Side-chain swaps in a minibinder against an alpha/beta hydrolase

The target was an alpha/beta hydrolase, or possibly one domain of it. Its site was a mostly helical surface where hydrophobic side chains lay beside charged ones.

Target sequence: MSELPDLFTGFESQLVSTVGADIFLRHGGNGAAVLLLHGYPQTHACWHRVAAELAQSHTVVAMDLRGYGRSSMPAGDADHLLYSKRAMAADCIEVMKALGHDQFSVVSHDRGARVGYRLALDHPNAVEKLVVLDIVPTSDAWLAMDHAGAMSKFHWTFLSQPAPMPEALIAADPDAWHEHLLKSWNASGGLSVFDETALEHYRRSYRRRECIHAMSEDYRAGVTIDFQLDLADQKAGRKISCPTLALWGQQRSLGTVSNTLPVWEKWCERVEGKPIQSGHFLAEENPKDTLSAILPFLQG

Starting binder sequence: MTKEELLKKIDEVADEVDKIPKMTEGQKALVKFFIGFHADEVRDPDFTQPAEELMARVFKVVNAFHEFFLN

Modelled complex:
């Protein structure tokens, strides 16, 4: 495959081996470390409109999650543990340690934000600050799902069906499926909001059979092990101890229930939040307002 | 071929899916749901793909569902 134009000018590329995966990342800047975690069905490229600005005051690490982009895509397991948000969070710890960062902040979106809050719960001494974009925690999202939620989150139930049904069906035309989702979740309803090079990063990822399978394993873990871990944490009264910022899209949010901030207050010792004029893809649709919220929070 | 003619061809494929005697009503609904994404592509003002290429994608999806559901 030909090289794509560089969306992260001045950043370096690196591949870091963890216990469970080989993780591709871009990194740049100086200062306190910030890890950027993309979601479904994207790659690290989703950060291209905000990464350079963050790098003016931070060491920025934008990684591809296991199963996505240029990271390795292990096949998974019968119990979906390899794609648990706990296993994916452990990748983050190993990556950041390999880069010399025992402590760091996290800015995370969609499935990456599920990794992010699990990371903060499991490794409270590593995560200095947490930003979650356009989600509520997995167990809250499932338990609140009514008819309207089931329609807007159809991919939750579809991707979670037993292998190989969703894989075979999506692989018949990966572009039709994934572009439908990308159009449906942004405020404009079309693809023009996405940079053409960023779209090609996503396409090169989600056209691969291994990626289609890994992404279903991600959601299968969500409805099984991740759901149970969330219930256990809530029953135990376990809270995220670091300062947390929750942002959500005002127009076509997938992660927002009616009272997004009250949900996060159950999970966090200290949380603040607000809507952004955007659909689901905050950093791409409204990088200016997203940065205006994130930068003061990270610095303060 | 016009967008209206292409949309009608997709509707004709949906009608043929309804006639597949070995598929359940749920299986037929899934096939029609998926090819509905192709119809949405055609309705997009920016749609420029040749009609033959789009229809090849529609048939590939139907064939994959047929093989998966009916072995």

All structures and outcomes below were computed rather than measured. Residues numbered up to 71 are the binder's, and higher numbers are the target's.

At the start, binder helix 2 laid F33, F34 and F37 across target F154, L169, A176, W177 and H180, while helix 3 set V61, F65 and F68 against A172, L169 and M165, respectively. Binder H38 and R57 engaged target D173. Each variant was built on the best design so far, the current lead, and compared with it.

1. Taken together, F33D+H38D+F65A appeared to disfavor binding in the prediction. The binder could not be placed reliably. The swaps removed the rings resting on target F154 and L169 and put a carboxylate where H38 had hydrogen-bonded to D173, so lost packing and charge repulsion were both plausible causes.

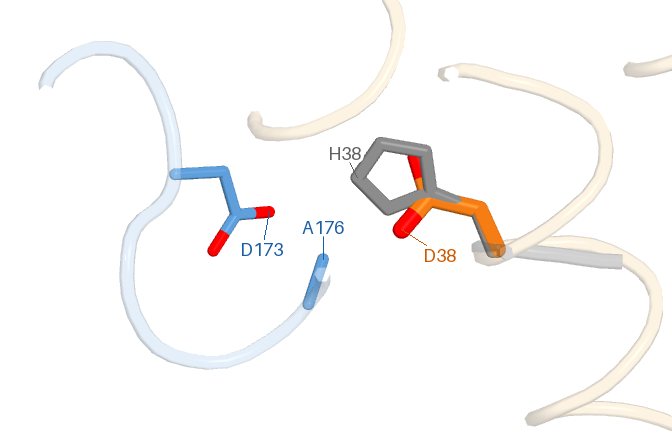
H38D laid onto the earlier pose, with the old side chain gray, the new one orange and target D173 and A176 blue. Here and below, any dashes link polar atoms that lie close in one sampled model; the text goes by what most predictions agree on, which may be fewer bonds.

2. The F33Y+F59N+F68I variant was predicted to bind far better and became the current lead. In helix 3, F68 had touched only M165, whereas I68 also reached A168 and L169, suggesting that a branched aliphatic group suited this patch. Y33 stayed on F154, and position 59 made no lasting contact before or after. Elsewhere, K60 met A172, the like charges of E41 and E179 separated, and the D44 salt bridge to K183 disappeared. No single swap could be credited.

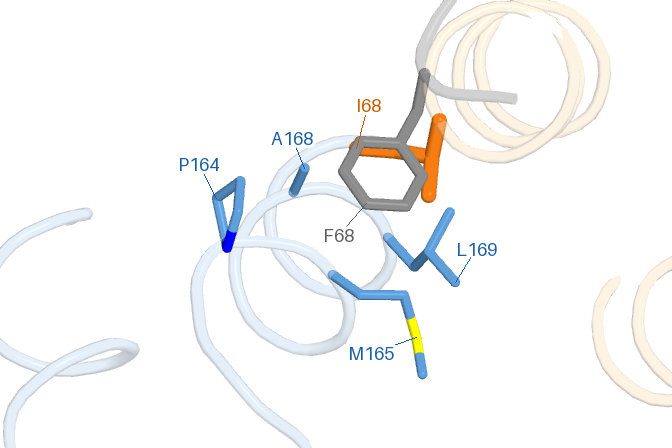
F68I with target P164, M165, A168 and L169.

3. Against the target, F34M+R57Q+F65Y made for a far worse predicted binder. No dependable pose emerged. In the current lead, F34 lay against F158, L169 and W177, R57 formed a salt bridge with D173, and F65 rested on L169. Losing a ring, losing a charge or bringing a hydroxyl to a nonpolar contact could each have contributed.

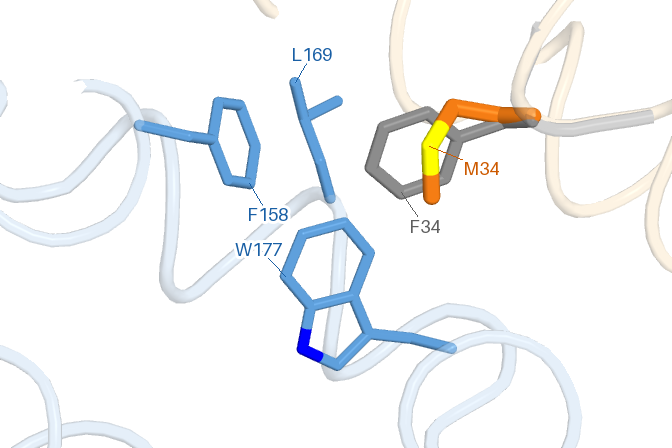
F34M laid onto the earlier pose, with target F158, L169 and W177.

4. I10F+Y33I+F37I in the binder was expected to lower affinity greatly. Its position on the target was left uncertain. Isoleucine may have lacked the reach of Y33 on F154 and of F37 on A176, W177 and H180. I10, in helix 1, had no regular target contact to lose.

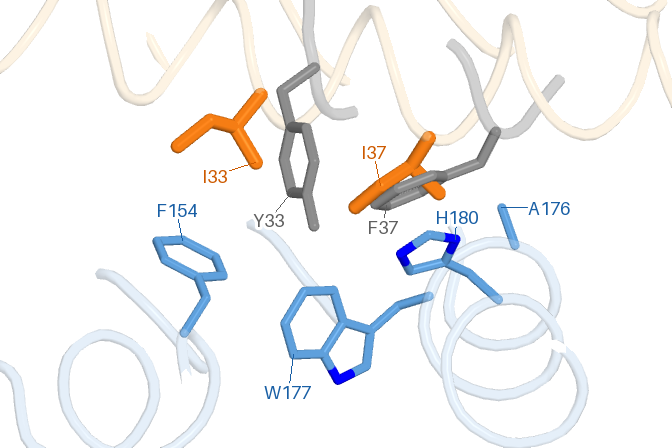
F37I and Y33I with target F154, A176, W177 and H180.

5. Taken on its own, H38Y appeared to favor binding in the model and was carried forward. Like histidine, tyrosine at this helix 2 position hydrogen-bonded to D173 and touched A176, but it also packed against D173. The larger ring probably added contact surface while preserving a donor for the carboxylate.

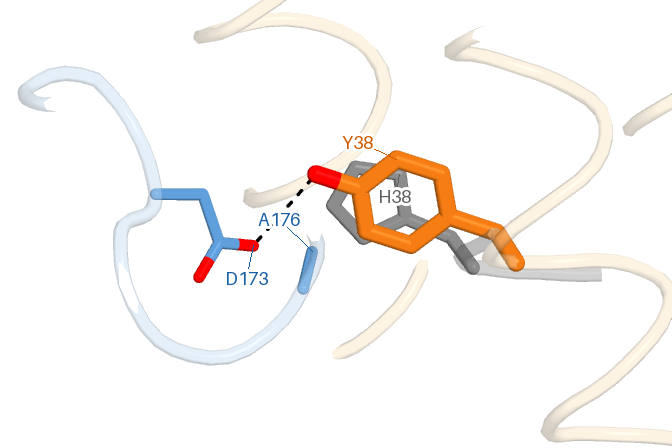
H38Y with target D173 and A176.

6. The H66K variant was compared with the current lead, and its computed binding was judged worse. Neither side chain at this helix 3 position consistently touched the target. Binder F34 lost its contact with L169, which suggested an indirect effect, although the contacts did not reveal how it arose.

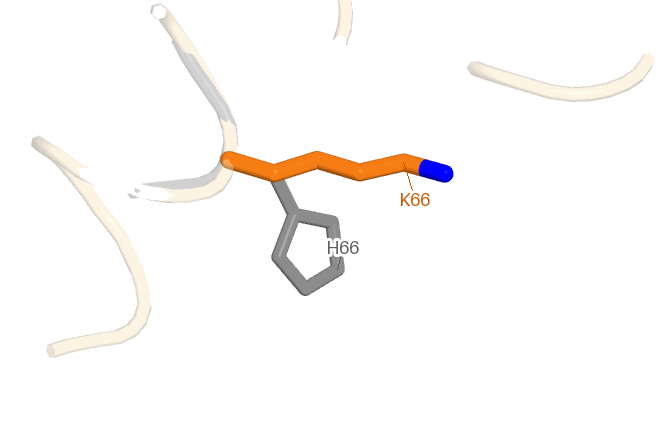
H66K, with no target residue close enough to be drawn.

7. L30Q+Y33F+R57M made for a much poorer modelled binder. It could not be positioned with confidence. In the current lead, L30 covered F154 and F158, Y33 by now hydrogen-bonded to H180, and R57 paired with D173. The swaps made a hydrophobic position polar and removed both the hydroxyl and the positive charge, any of which might have mattered.

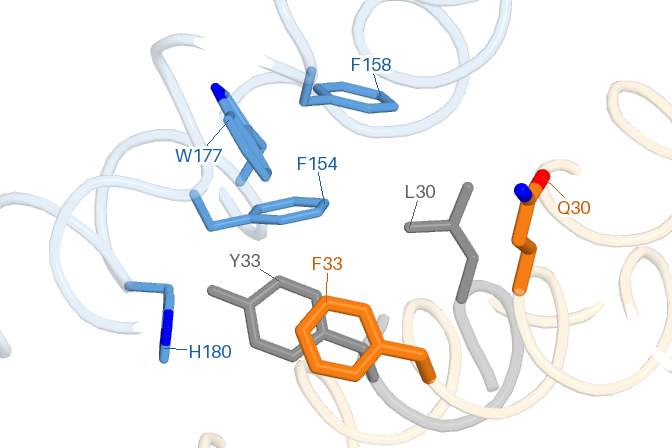
Y33F and L30Q with target F154, F158, W177 and H180.

8. M23F+E25P+E41M was expected to raise affinity, and all three swaps were kept. E41 had only grazed A176 and K183, whereas M41 settled against A176, plausibly because a nonpolar chain better suited the alanine methyl group. Position 23, in a loop, and position 25, in helix 2, remained without stable target contacts, but effects through the binder's fold could not be excluded.

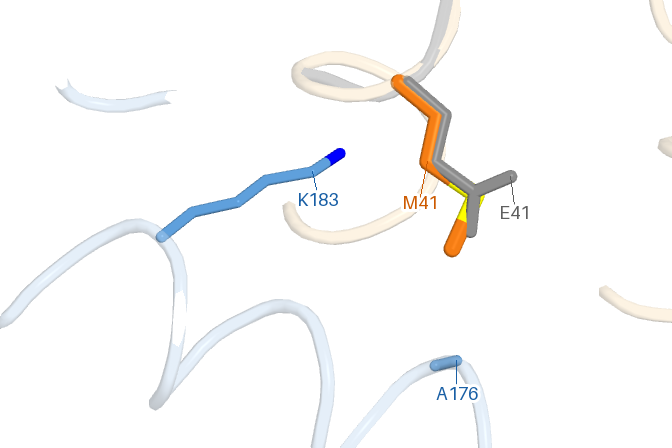
E41M with target A176 and K183.

9. As a set, M41F+R57Y+F65L appeared to disfavor predicted binding strongly. No trustworthy complex was obtained. M41 had contacted A176 and F65 had contacted L169, and tyrosine could not replace the ionic pairing of R57 with D173. Every variant lacking R57 fared far worse, though each carried other swaps too.

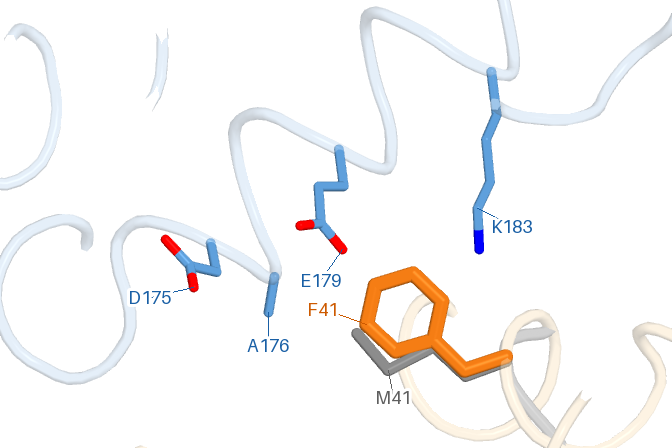
M41F laid onto the earlier pose, with target D175, A176, E179 and K183.

10. The A64G+F65L variant was judged far worse than the current lead in predicted binding. L65 still reached L169, but G64 gave up alanine's faint contacts with A168, L169 and A172. The packing of L30 on F154 and K60 on A172 vanished, as did the Y33 hydrogen bond to H180. Glycine may have loosened helix 3, or the smaller leucine may have shifted how the binder sat.

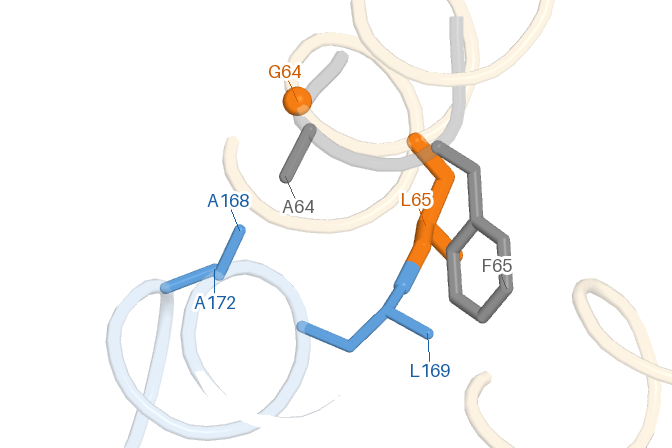
F65L and A64G with target A168, L169 and A172.

11. Against the target, V31A+M41Y made for a better predicted binder, which became the current lead. Y41 retained methionine's contact with A176 and added a hydrogen bond to E179, a combination that seemed suited to this partly acidic surface. In helix 3, I68 exchanged A168 for P164, and F69 came onto M165 and L169. Position 31 had no persistent target contact in either form, but its contribution was not isolated.

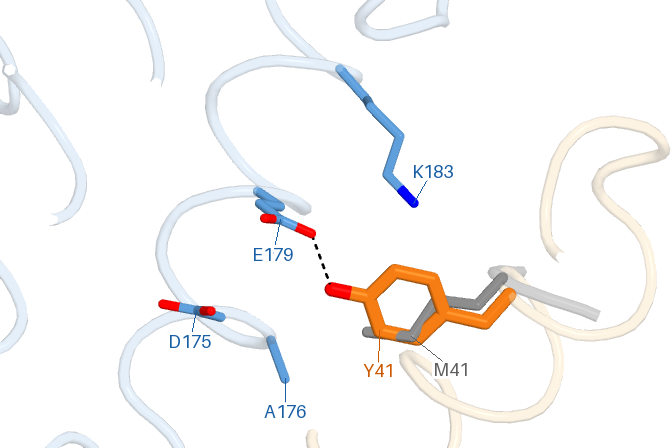
M41Y with target D175, A176, E179 and K183.

12. F37N+K60V in the binder was expected to lower affinity. N37 stayed against H180 and hydrogen-bonded to it, but lost the ring's contacts with A176 and W177. V60 touched A172 as lysine had. Y33 gained packing on W177 and H180, and Y41 hydrogen-bonded to the D175 backbone, while I68 left P164. The new interactions apparently did not repay the lost hydrophobic packing.

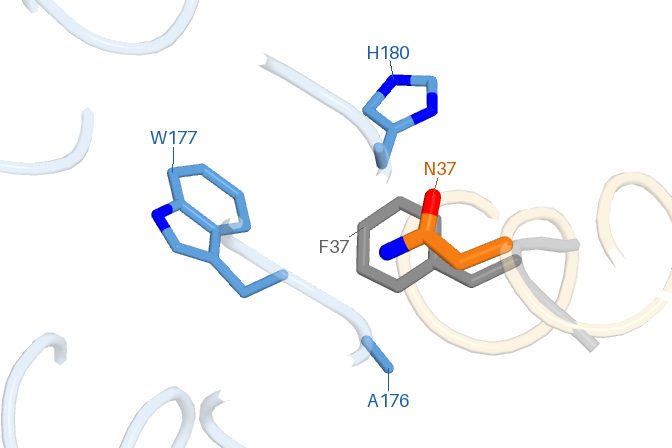
F37N with target A176, W177 and H180.

13. On its own, L30H appeared to disfavor computed binding. Histidine still contacted F154 and F158, but a polar ring was probably a poorer partner than leucine for these phenylalanines. In helix 3, I68 moved from P164 back to A168, and F69 lost L169.

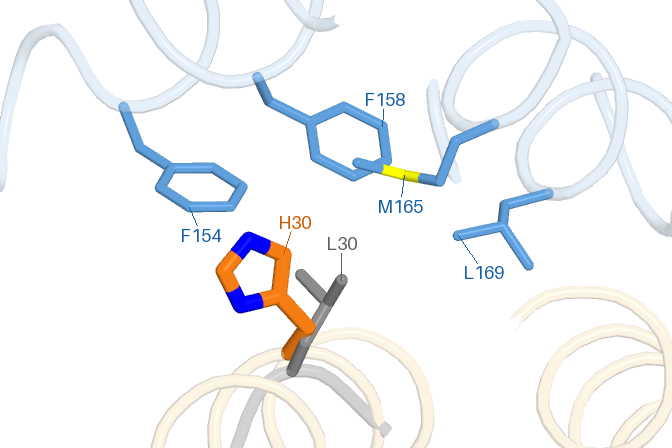
L30H with target F154, F158, M165 and L169.

14. The Y41F+V61F variant was judged worse in modelled binding. F41 lay against A176, E179 and K183 but had no hydroxyl to donate to E179. The bulkier F61 contacted L169 instead of A172. D44 regained its salt bridge to K183 and I68 shifted from P164 to A168, while L30 lost F154 and K60 lost A172. Either the missing hydrogen bond or crowding at position 61 could have been responsible.

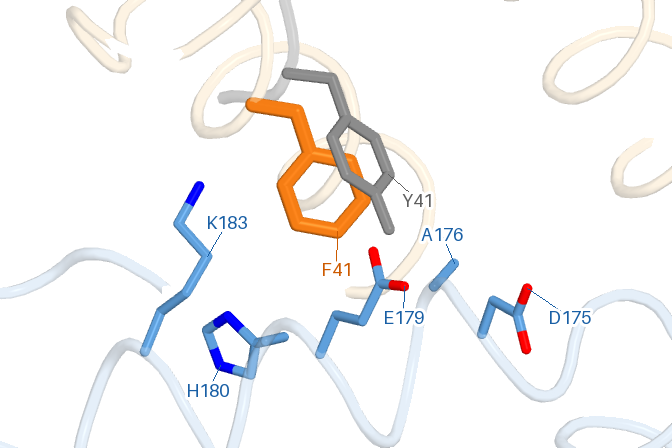
Y41F with target D175, A176, E179, H180 and K183.

15. L30F+Y38R+A64K made for a far weaker binder in the prediction. No reliable binding arrangement was found. The swaps enlarged the side chain facing F154 and F158, replaced the tyrosine engaging D173 and A176, and put a long, charged chain where A64 had skimmed A168, L169 and A172. Crowding or burial of charge were possible explanations.

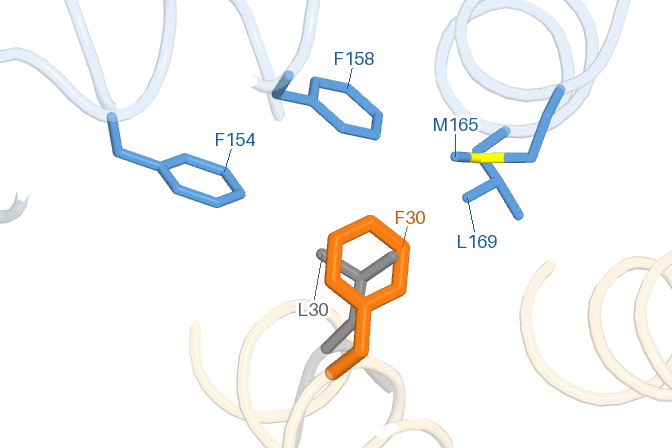
L30F with target F154, F158, M165 and L169.

The best design overall was variant 11, which carried M23F+E25P+V31A+F33Y+H38Y+E41Y+F59N+F68I relative to the start. It was predicted to bind far better than the starting binder, and its interface was modelled with confidence.

Final binder sequence: MTKEELLKKIDEVADEVDKIPKFTPGQKALAKYFIGFYADYVRDPDFTQPAEELMARVNKVVNAFHEIFLN

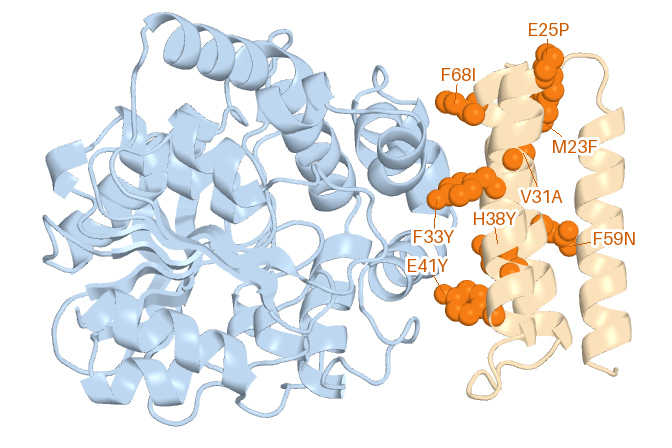
The final complex, with the target pale blue, the binder pale orange and side chains that differ from the start as orange spheres.

The predictions favored a hydrophobic binder face across helices 2 and 3. On helix 2, this meant leucine at 30 against target F154 and F158, and phenylalanines at 34 and 37 around W177. On helix 3, it meant compact V61 beside K60 at target A172, alanine at 64, and nonpolar F65, I68 and F69 over the patch formed by P164, M165 and L169. The favored polar contacts came from tyrosines that both packed and hydrogen-bonded, with Y33 bonding to H180, Y38 to D173 and Y41 to E179, and from positively charged R57 at D173.

The predictions disfavored variants that put polar residues at 30 or 37, removed the rings at 33, 34 or 37, replaced R57 or F65, enlarged V61, or put glycine or lysine at 64. Lysine at 66 was also disfavored despite making no steady contact. Only H38Y, H66K and L30H were tested alone, so the other preferences were inferred from combined swaps and modelled contacts.